# Nanobody mutations against a bacterial DUF4376 domain-containing protein

Target, a bacterial DUF4376 domain-containing protein: MSHVWTVQALDYAVSSGGKTNVVGTVHWRATKTQGDDIVEVYGTVGLADPGDTFIEWAKVTQADAIAWAKAALGSDEVTRLEASLDAQLTEKITPTTGSGRPWAA

Starting nanobody, numbered sequentially like the target: EVQLVESGGGLVQAGGSLRLSCAASGRTSSIHTMGWFRQAPGKERTFVARIFVLVDNTYYADSVKGRFTISRDNAKNTVYLQMNSLKPEDTAIYYCAASSTAYGFTDANYWGQGTQVTVSS

Structure prediction before any mutation:
Amino acid sequence: MSHVWTVQALDYAVSSGGKTNVVGTVHWRATKTQGDDIVEVYGTVGLADPGDTFIEWAKVTQADAIAWAKAALGSDEVTRLEASLDAQLTEKITPTTGSGRPWAA
Amino acid sequence: EVQLVESGGGLVQAGGSLRLSCAASGRTSSIHTMGWFRQAPGKERTFVARIFVLVDNTYYADSVKGRFTISRDNAKNTVYLQMNSLKPEDTAIYYCAASSTAYGFTDANYWGQGTQVTVSS
Repeated sequence: MSHVWTVQALDYAVSSGGKTNVVGTVHWRATKTQGDDIVEVYGTVGLADPGDTFIEWAKVTQADAIAWAKAALGSDEVTRLEASLDAQLTEKITPTTGSGRPWAA
Repeated sequence: EVQLVESGGGLVQAGGSLRLSCAASGRTSSIHTMGWFRQAPGKERTFVARIFVLVDNTYYADSVKGRFTISRDNAKNTVYLQMNSLKPEDTAIYYCAASSTAYGFTDANYWGQGTQVTVSS
């Protein structure tokens, strides 16, 4: 059972610092799966100016974007998010709470 | 604050190798990126390489690609620069740098004192 990170979208500035299509925001998602049970968290994170580490838009990979997102979030926040997935999955598999409408059953 | 201490510089013949180390201490939990810059005499400081603290993602200046390798040991809060196939133009003071930003590394938040690397022909 591992945490899977993906990037749903990148927001970019068309022109910034003499460069074209500069990524500025990562829309990330993290999931954890056991059997048919899937839980997820998602959000966004802003990036600083790339400077000397600029990667042209056409050459940006999802692996790059995931690394950018994790680094920008930081180890404490990544740990918190992954722990949230763990807790959500545990609750989904072995519920301690519930919700519903008894009159609709 | 964060303190950065470089080591491993010295004199080496062209074609030789050196390994630089940068140990970080202090409030390192806010550091997301570590890397190296260099400054030759009378020149501006230029980017060499960087690595993210949390993930194994590296980036190199074109002038050092294939010759230099950056790596990290998070247990020791230490970053290394393995420099192979050294050339006289690699002669510079090498500075360790750290930043609280991930994607960018233009303006690092913290700098070491530098370690001299001299490559003789």

All structures and binding effects here are predicted by computation, not measured.

## Mutant 1: F105R

Predicted affinity decreases with F105R, so the starting design remains the current lead. Binder F105 only grazes target P50. The mutant cannot be docked with confidence, leaving it unclear why the charged arginine fares worse than the aromatic ring.

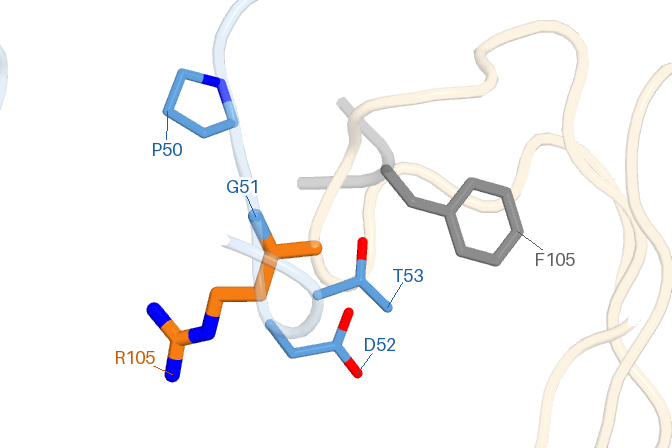
F105R, with the old side chain gray, the new one orange, and target P50, G51, D52 and T53 blue. Dashes in these pictures mark polar contacts in a single prediction; the description keeps to bonds found in a majority of the models.

## Mutant 2: H32N, V53T, N57Y, T101S

The modelled interface deteriorates with H32N, V53T, N57Y and T101S, which are dropped. In the current lead, H32 hydrogen-bonds to the target's A71 backbone, while N57 and T101 rest on target A67 and A48, respectively. No reliable placement emerges to show which change matters.

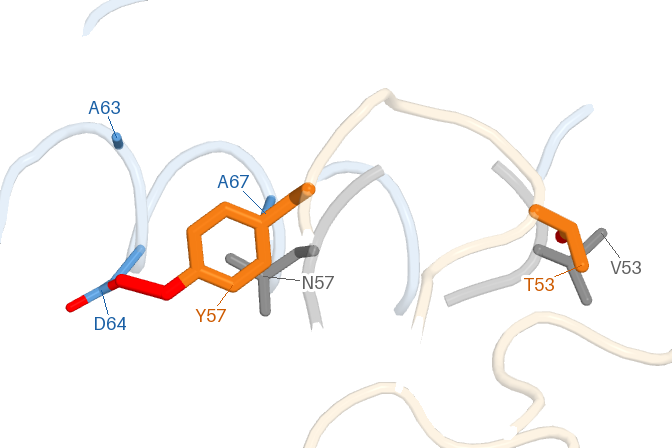
N57Y and V53T, with target A63, D64 and A67.

## Mutant 3: L54H, N57S, F105Y

Combining L54H, N57S and F105Y decreases predicted affinity, and the current lead stands. Binder L54 lies against target K70, G74 and S75. A more polar histidine may fit there less well, but the mutant's position is uncertain and the other mutations could be responsible.

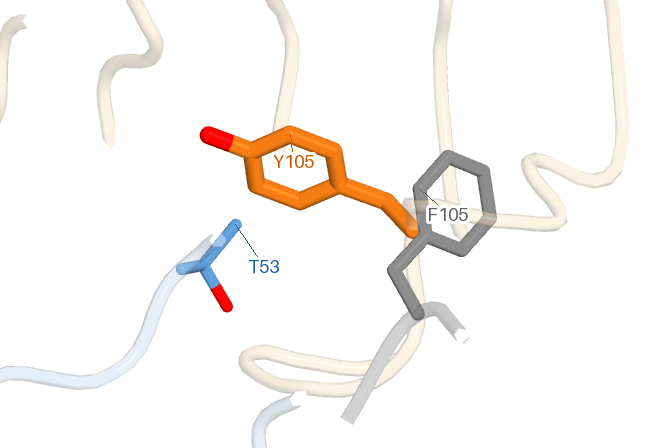
F105Y, with target T53.

## Mutant 4: H32N, N57Y, Y103F

With H32N, N57Y and Y103F, predicted affinity decreases, so none is kept. Binder Y103 nestles against target L47, A48, P50 and W68. Phenylalanine preserves its ring and removes its hydroxyl, but without a dependable complex the loss goes unexplained.

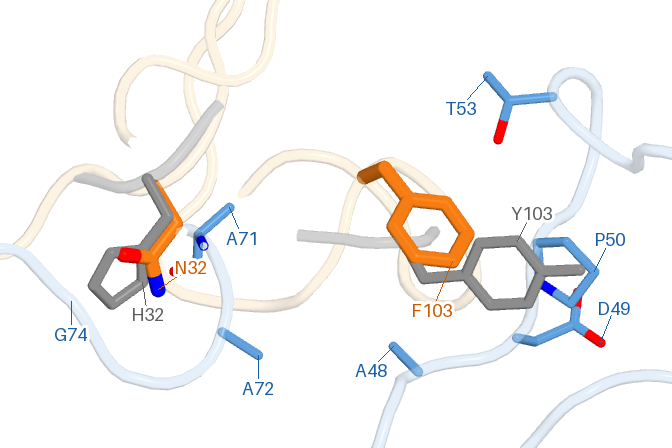
Y103F and H32N laid onto the earlier pose, with target A48, P50, T53 and A71.

## Mutant 5: V55A, N57H, A102G

The modelled interface improves greatly with V55A, N57H and A102G, making this the current lead. In CDR2, H57 retains the contact with target A67, reaches A63 and hydrogen-bonds to the acidic D64. The smaller binder A55 keeps target A67 but releases K70. In CDR3, G102 merely brushes target A71, where alanine touched A71 and A72.

Binder Y59 gains hydrogen bonds to target D64 and W68, as does the binder's S29 backbone to target S75. This polar network plausibly outweighs the loss of binder H32's bond to target A71 and of binder F47's packing, though no mutation can be credited alone.

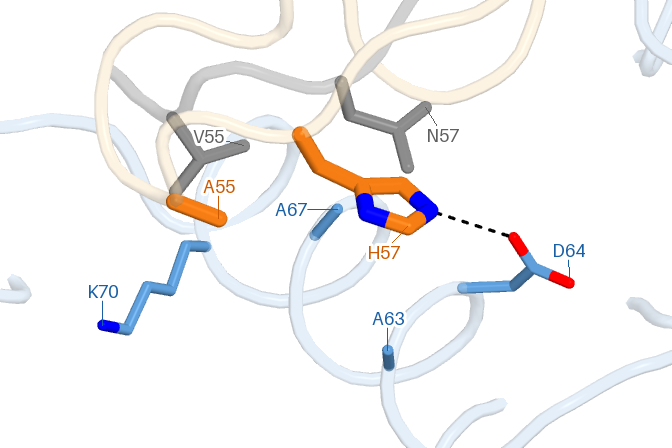
N57H and V55A, with target A63, D64, A67 and K70.

## Mutant 6: L54V

L54V sharply decreases predicted affinity and is discarded. Leucine spans target K70, G74 and S75, which the shorter, beta-branched valine may fail to reach. This remains an inference, since the mutant has no trustworthy pose.

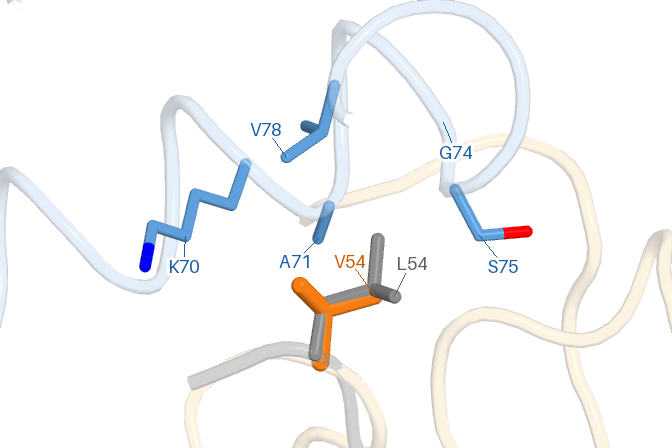
L54V, with target K70, A71, G74, S75 and V78.

## Mutant 7: R50S, F52P, G102P

The modelled interface deteriorates severely under R50S, F52P and G102P, and the current lead stays. Its R50 contacts target T53, and its F52 ring covers target A67, W68 and A71. The mutant cannot be placed reliably; losing these large side chains or constraining the loops with proline could be the cause.

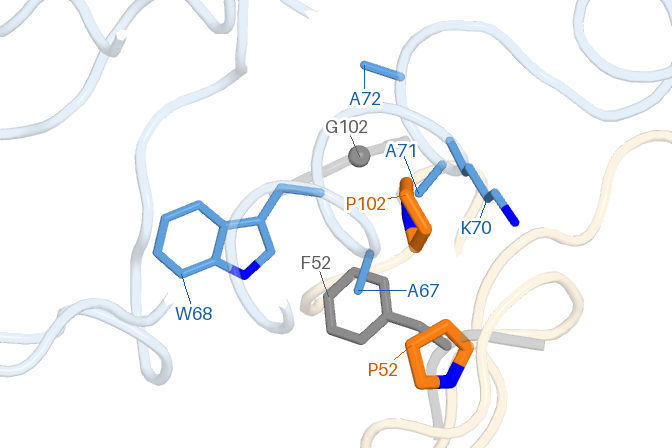
F52P and G102P laid onto the earlier pose, with target A67, W68 and A71.

## Mutant 8: Y103W, G104Y, D107L

Predicted affinity decreases with Y103W, G104Y and D107L, which are set aside. Binder W103 keeps target L47, trades D49 and P50 for W68, and bonds to the A48 backbone. Binder Y104 covers target A48, D49 and P50, where glycine made little contact, while position 107 stays unengaged. These contacts do not explain the decline.

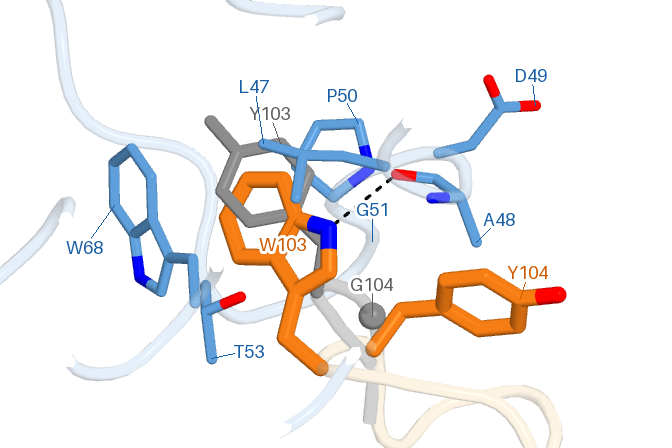
Y103W and G104Y, with target L47, A48, D49, P50 and W68.

## Mutant 9: F105R

F105R increases predicted affinity and joins the current lead. Where phenylalanine skimmed target P50, arginine lies along target L47, P50 and W68 and hydrogen-bonds to the V23 and A48 backbones. Its long stem and donor-rich tip appear to suit this mix of nonpolar surface and carbonyls. The same mutation fares worse in the starting design, so its benefit depends on the background from mutant 5.

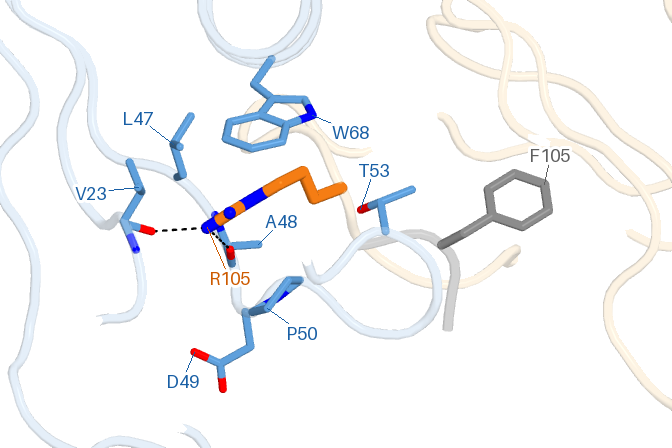
F105R, with the old binder laid onto the new pose beside target V23, L47, A48, P50 and W68.

## Mutant 10: H32N, F52Y, Y103R, T106D

Together, H32N, F52Y, Y103R and T106D improve the modelled interface and are carried forward. Whereas T106 touched target A48, D106 hydrogen-bonds to the target's G51, D52 and T53 backbones and T53 side chain, plausibly because a carboxylate suits the loop's amide and hydroxyl groups.

Binder R103 turns glancing contacts into packing along target G46, L47 and A48, with a backbone-to-backbone bond to A48. Binder N32 bonds to the backbone of target A71 instead of S75, and Y52 preserves phenylalanine's contacts. Individual contributions remain unresolved.

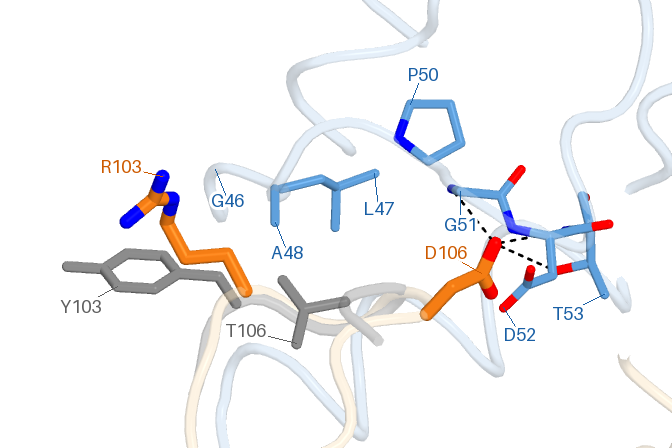
T106D and Y103R, with target G46, L47, A48, G51, D52 and T53.

## Mutant 11: I31V, V53T, T101S

Predicted affinity decreases steeply with I31V, V53T and T101S, leaving the current lead in place. None of the original residues steadily touches the target, and S101 only grazes target A48. Despite new contacts elsewhere, binder R103 loses its packing and backbone bond with target A48, suggesting an indirect effect on loop shape.

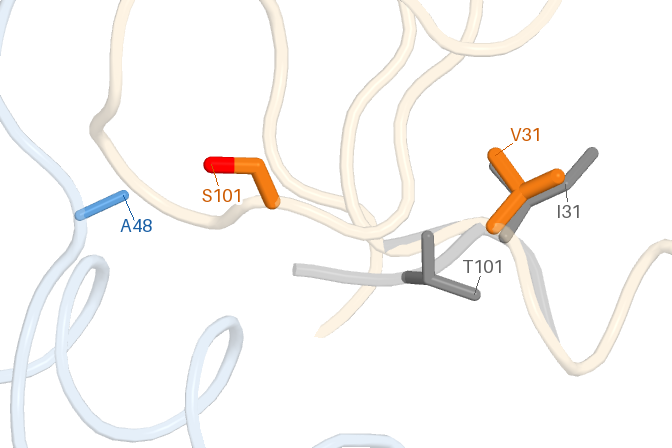
T101S and I31V, with the old binder laid onto the new pose beside target A48.

## Mutant 12: S99T

S99T leaves predicted affinity essentially unchanged and is not adopted. Neither side chain makes lasting target contact. The extra methyl group seems tolerated, although binder D106 stops packing against target T53.

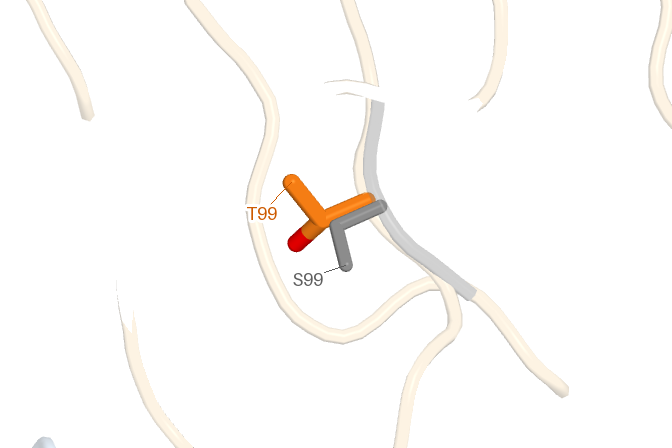
S99T, with no target residue close enough to draw.

## Mutant 13: S29T, R103L, D106S

The modelled interface deteriorates with S29T, R103L and D106S, so the current lead holds. The T29 backbone bonds to target S75, and L103 keeps its backbone bond to target A48 while releasing G46 and L47. Binder S106 forfeits aspartate's bonds to the target's G51–T53 loop, a likely cost that is not tested alone.

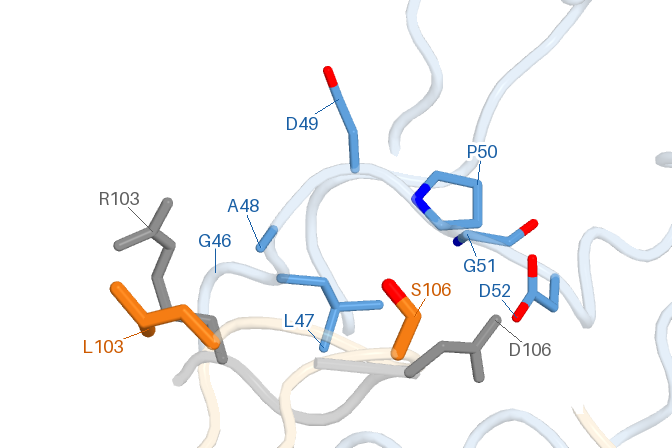
D106S and R103L, with target G46, L47, A48, D49, G51 and D52.

## Mutant 14: T33I, R103L, A108P

Predicted affinity increases with T33I, R103L and A108P, and this mutant becomes the current lead. Binder L103 gives up target G46 but retains L47, A48 and the backbone bond, so a positive charge seems unnecessary here. Binder I33 scarcely reaches target A71, and P108 has no steady contact. Proline might stiffen CDR3, but the contacts do not account for the gain.

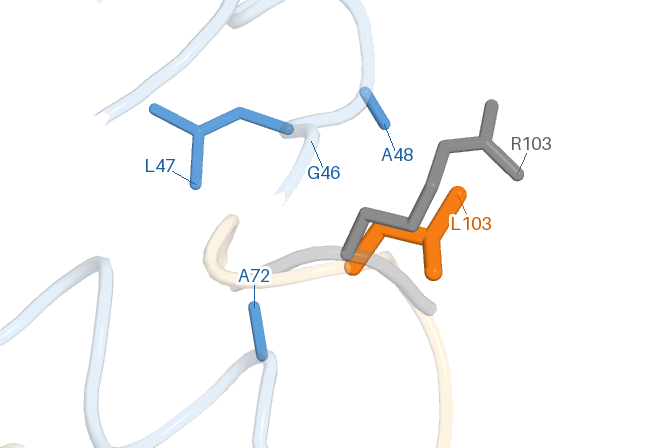
R103L, with target G46, L47, A48 and A72.

## Mutant 15: A55Y

With A55Y the modelled interface deteriorates sharply, and alanine stays. It sits against A67 on the target's helix, where a bulky ring may not fit. No confident complex is available to confirm crowding.

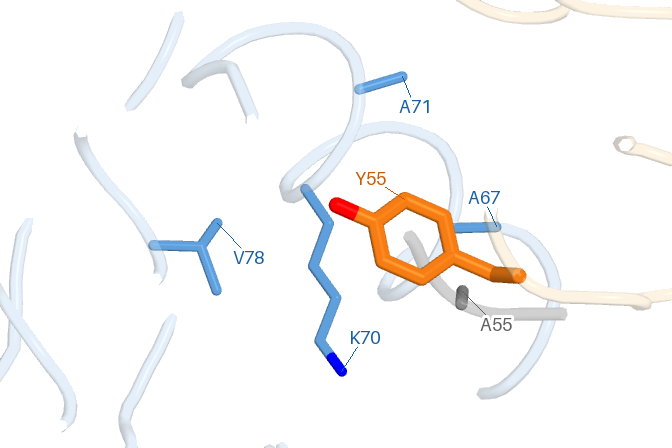
A55Y, with target A67, K70, A71 and V78.

## Mutant 16: N32H, H57N, L103Y

N32H, H57N and L103Y restore starting residues and greatly decrease predicted affinity, so they are rejected. Each removes a hydrogen bond: binder position 32 to target A71, 57 to D64, and 103 to A48. Binder Y59 and R105 also lose bonds to target W68 and A48, respectively. New bonds, including one from N57 to the target's A63 backbone, apparently cannot compensate.

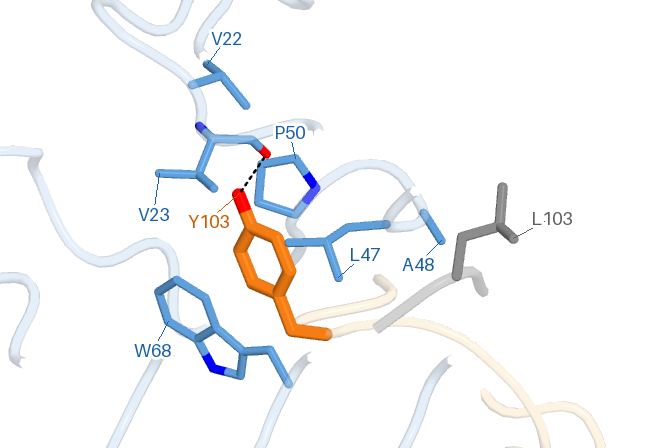
L103Y, with the old binder laid onto the new pose beside target L47, A48, P50 and W68.

## Mutant 17: N32P, Y59K, G104L

N32P, Y59K and G104L bring a large decrease in predicted affinity and are not kept. Binder K59 forms a salt bridge with target D64 but loses tyrosine's packing against target I55 and bond to W68. Binder P32, unable to donate a hydrogen bond, loses the link to the target's A71 backbone. Binder L103 loses its bond to target A48, perhaps because L104 restricts the loop more than glycine does. Any of these could contribute.

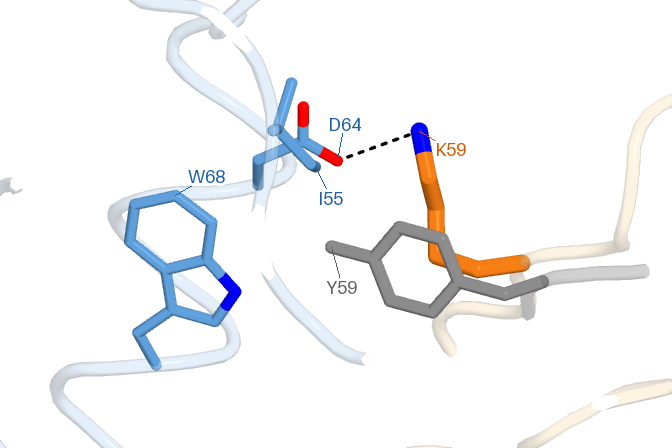
Y59K, with target I55, D64 and W68.

## The final design

Mutant 14 is best overall, with a confidently modelled interface and far higher predicted affinity than the start. It carries H32N, T33I, F52Y, V55A, N57H, A102G, Y103L, F105R, T106D and A108P.

Final sequence: EVQLVESGGGLVQAGGSLRLSCAASGRTSSINIMGWFRQAPGKERTFVARIYVLADHTYYADSVKGRFTISRDNAKNTVYLQMNSLKPEDTAIYYCAASSTGLGRDDPNYWGQGTQVTVSS

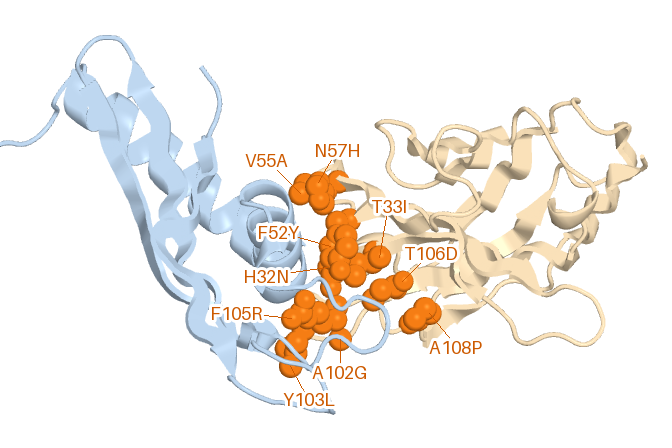
The final complex, with the target pale blue, the binder pale orange, and side chains differing from the start as orange spheres.

## What the predictions favor

Along the target's helical surface, the predictions favor a CDR2 with an aromatic ring at 52, leucine at 54 and a small residue at 55. Binder H57 and Y59 supply hydrogen bonds to target D64, with Y59 also reaching target W68, while binder N32 engages the target's A71 backbone.

Against the target's loops, they favor backbone recognition by CDR3: leucine or arginine at 103 pairing with target A48, arginine at 105 bonding to target V23 and A48, and aspartate at 106, which bonds to target G51–T53 when introduced, although those bonds are not evident in the final model.

Single mutations support L54, A55 and, in the right background, R105; the other preferences are inferred from combinations. The predictions argue against shortening binder residue 54, putting a large ring at 55, and combinations that place proline at 32, 52 or 102 or disrupt the backbone pairing with target A48.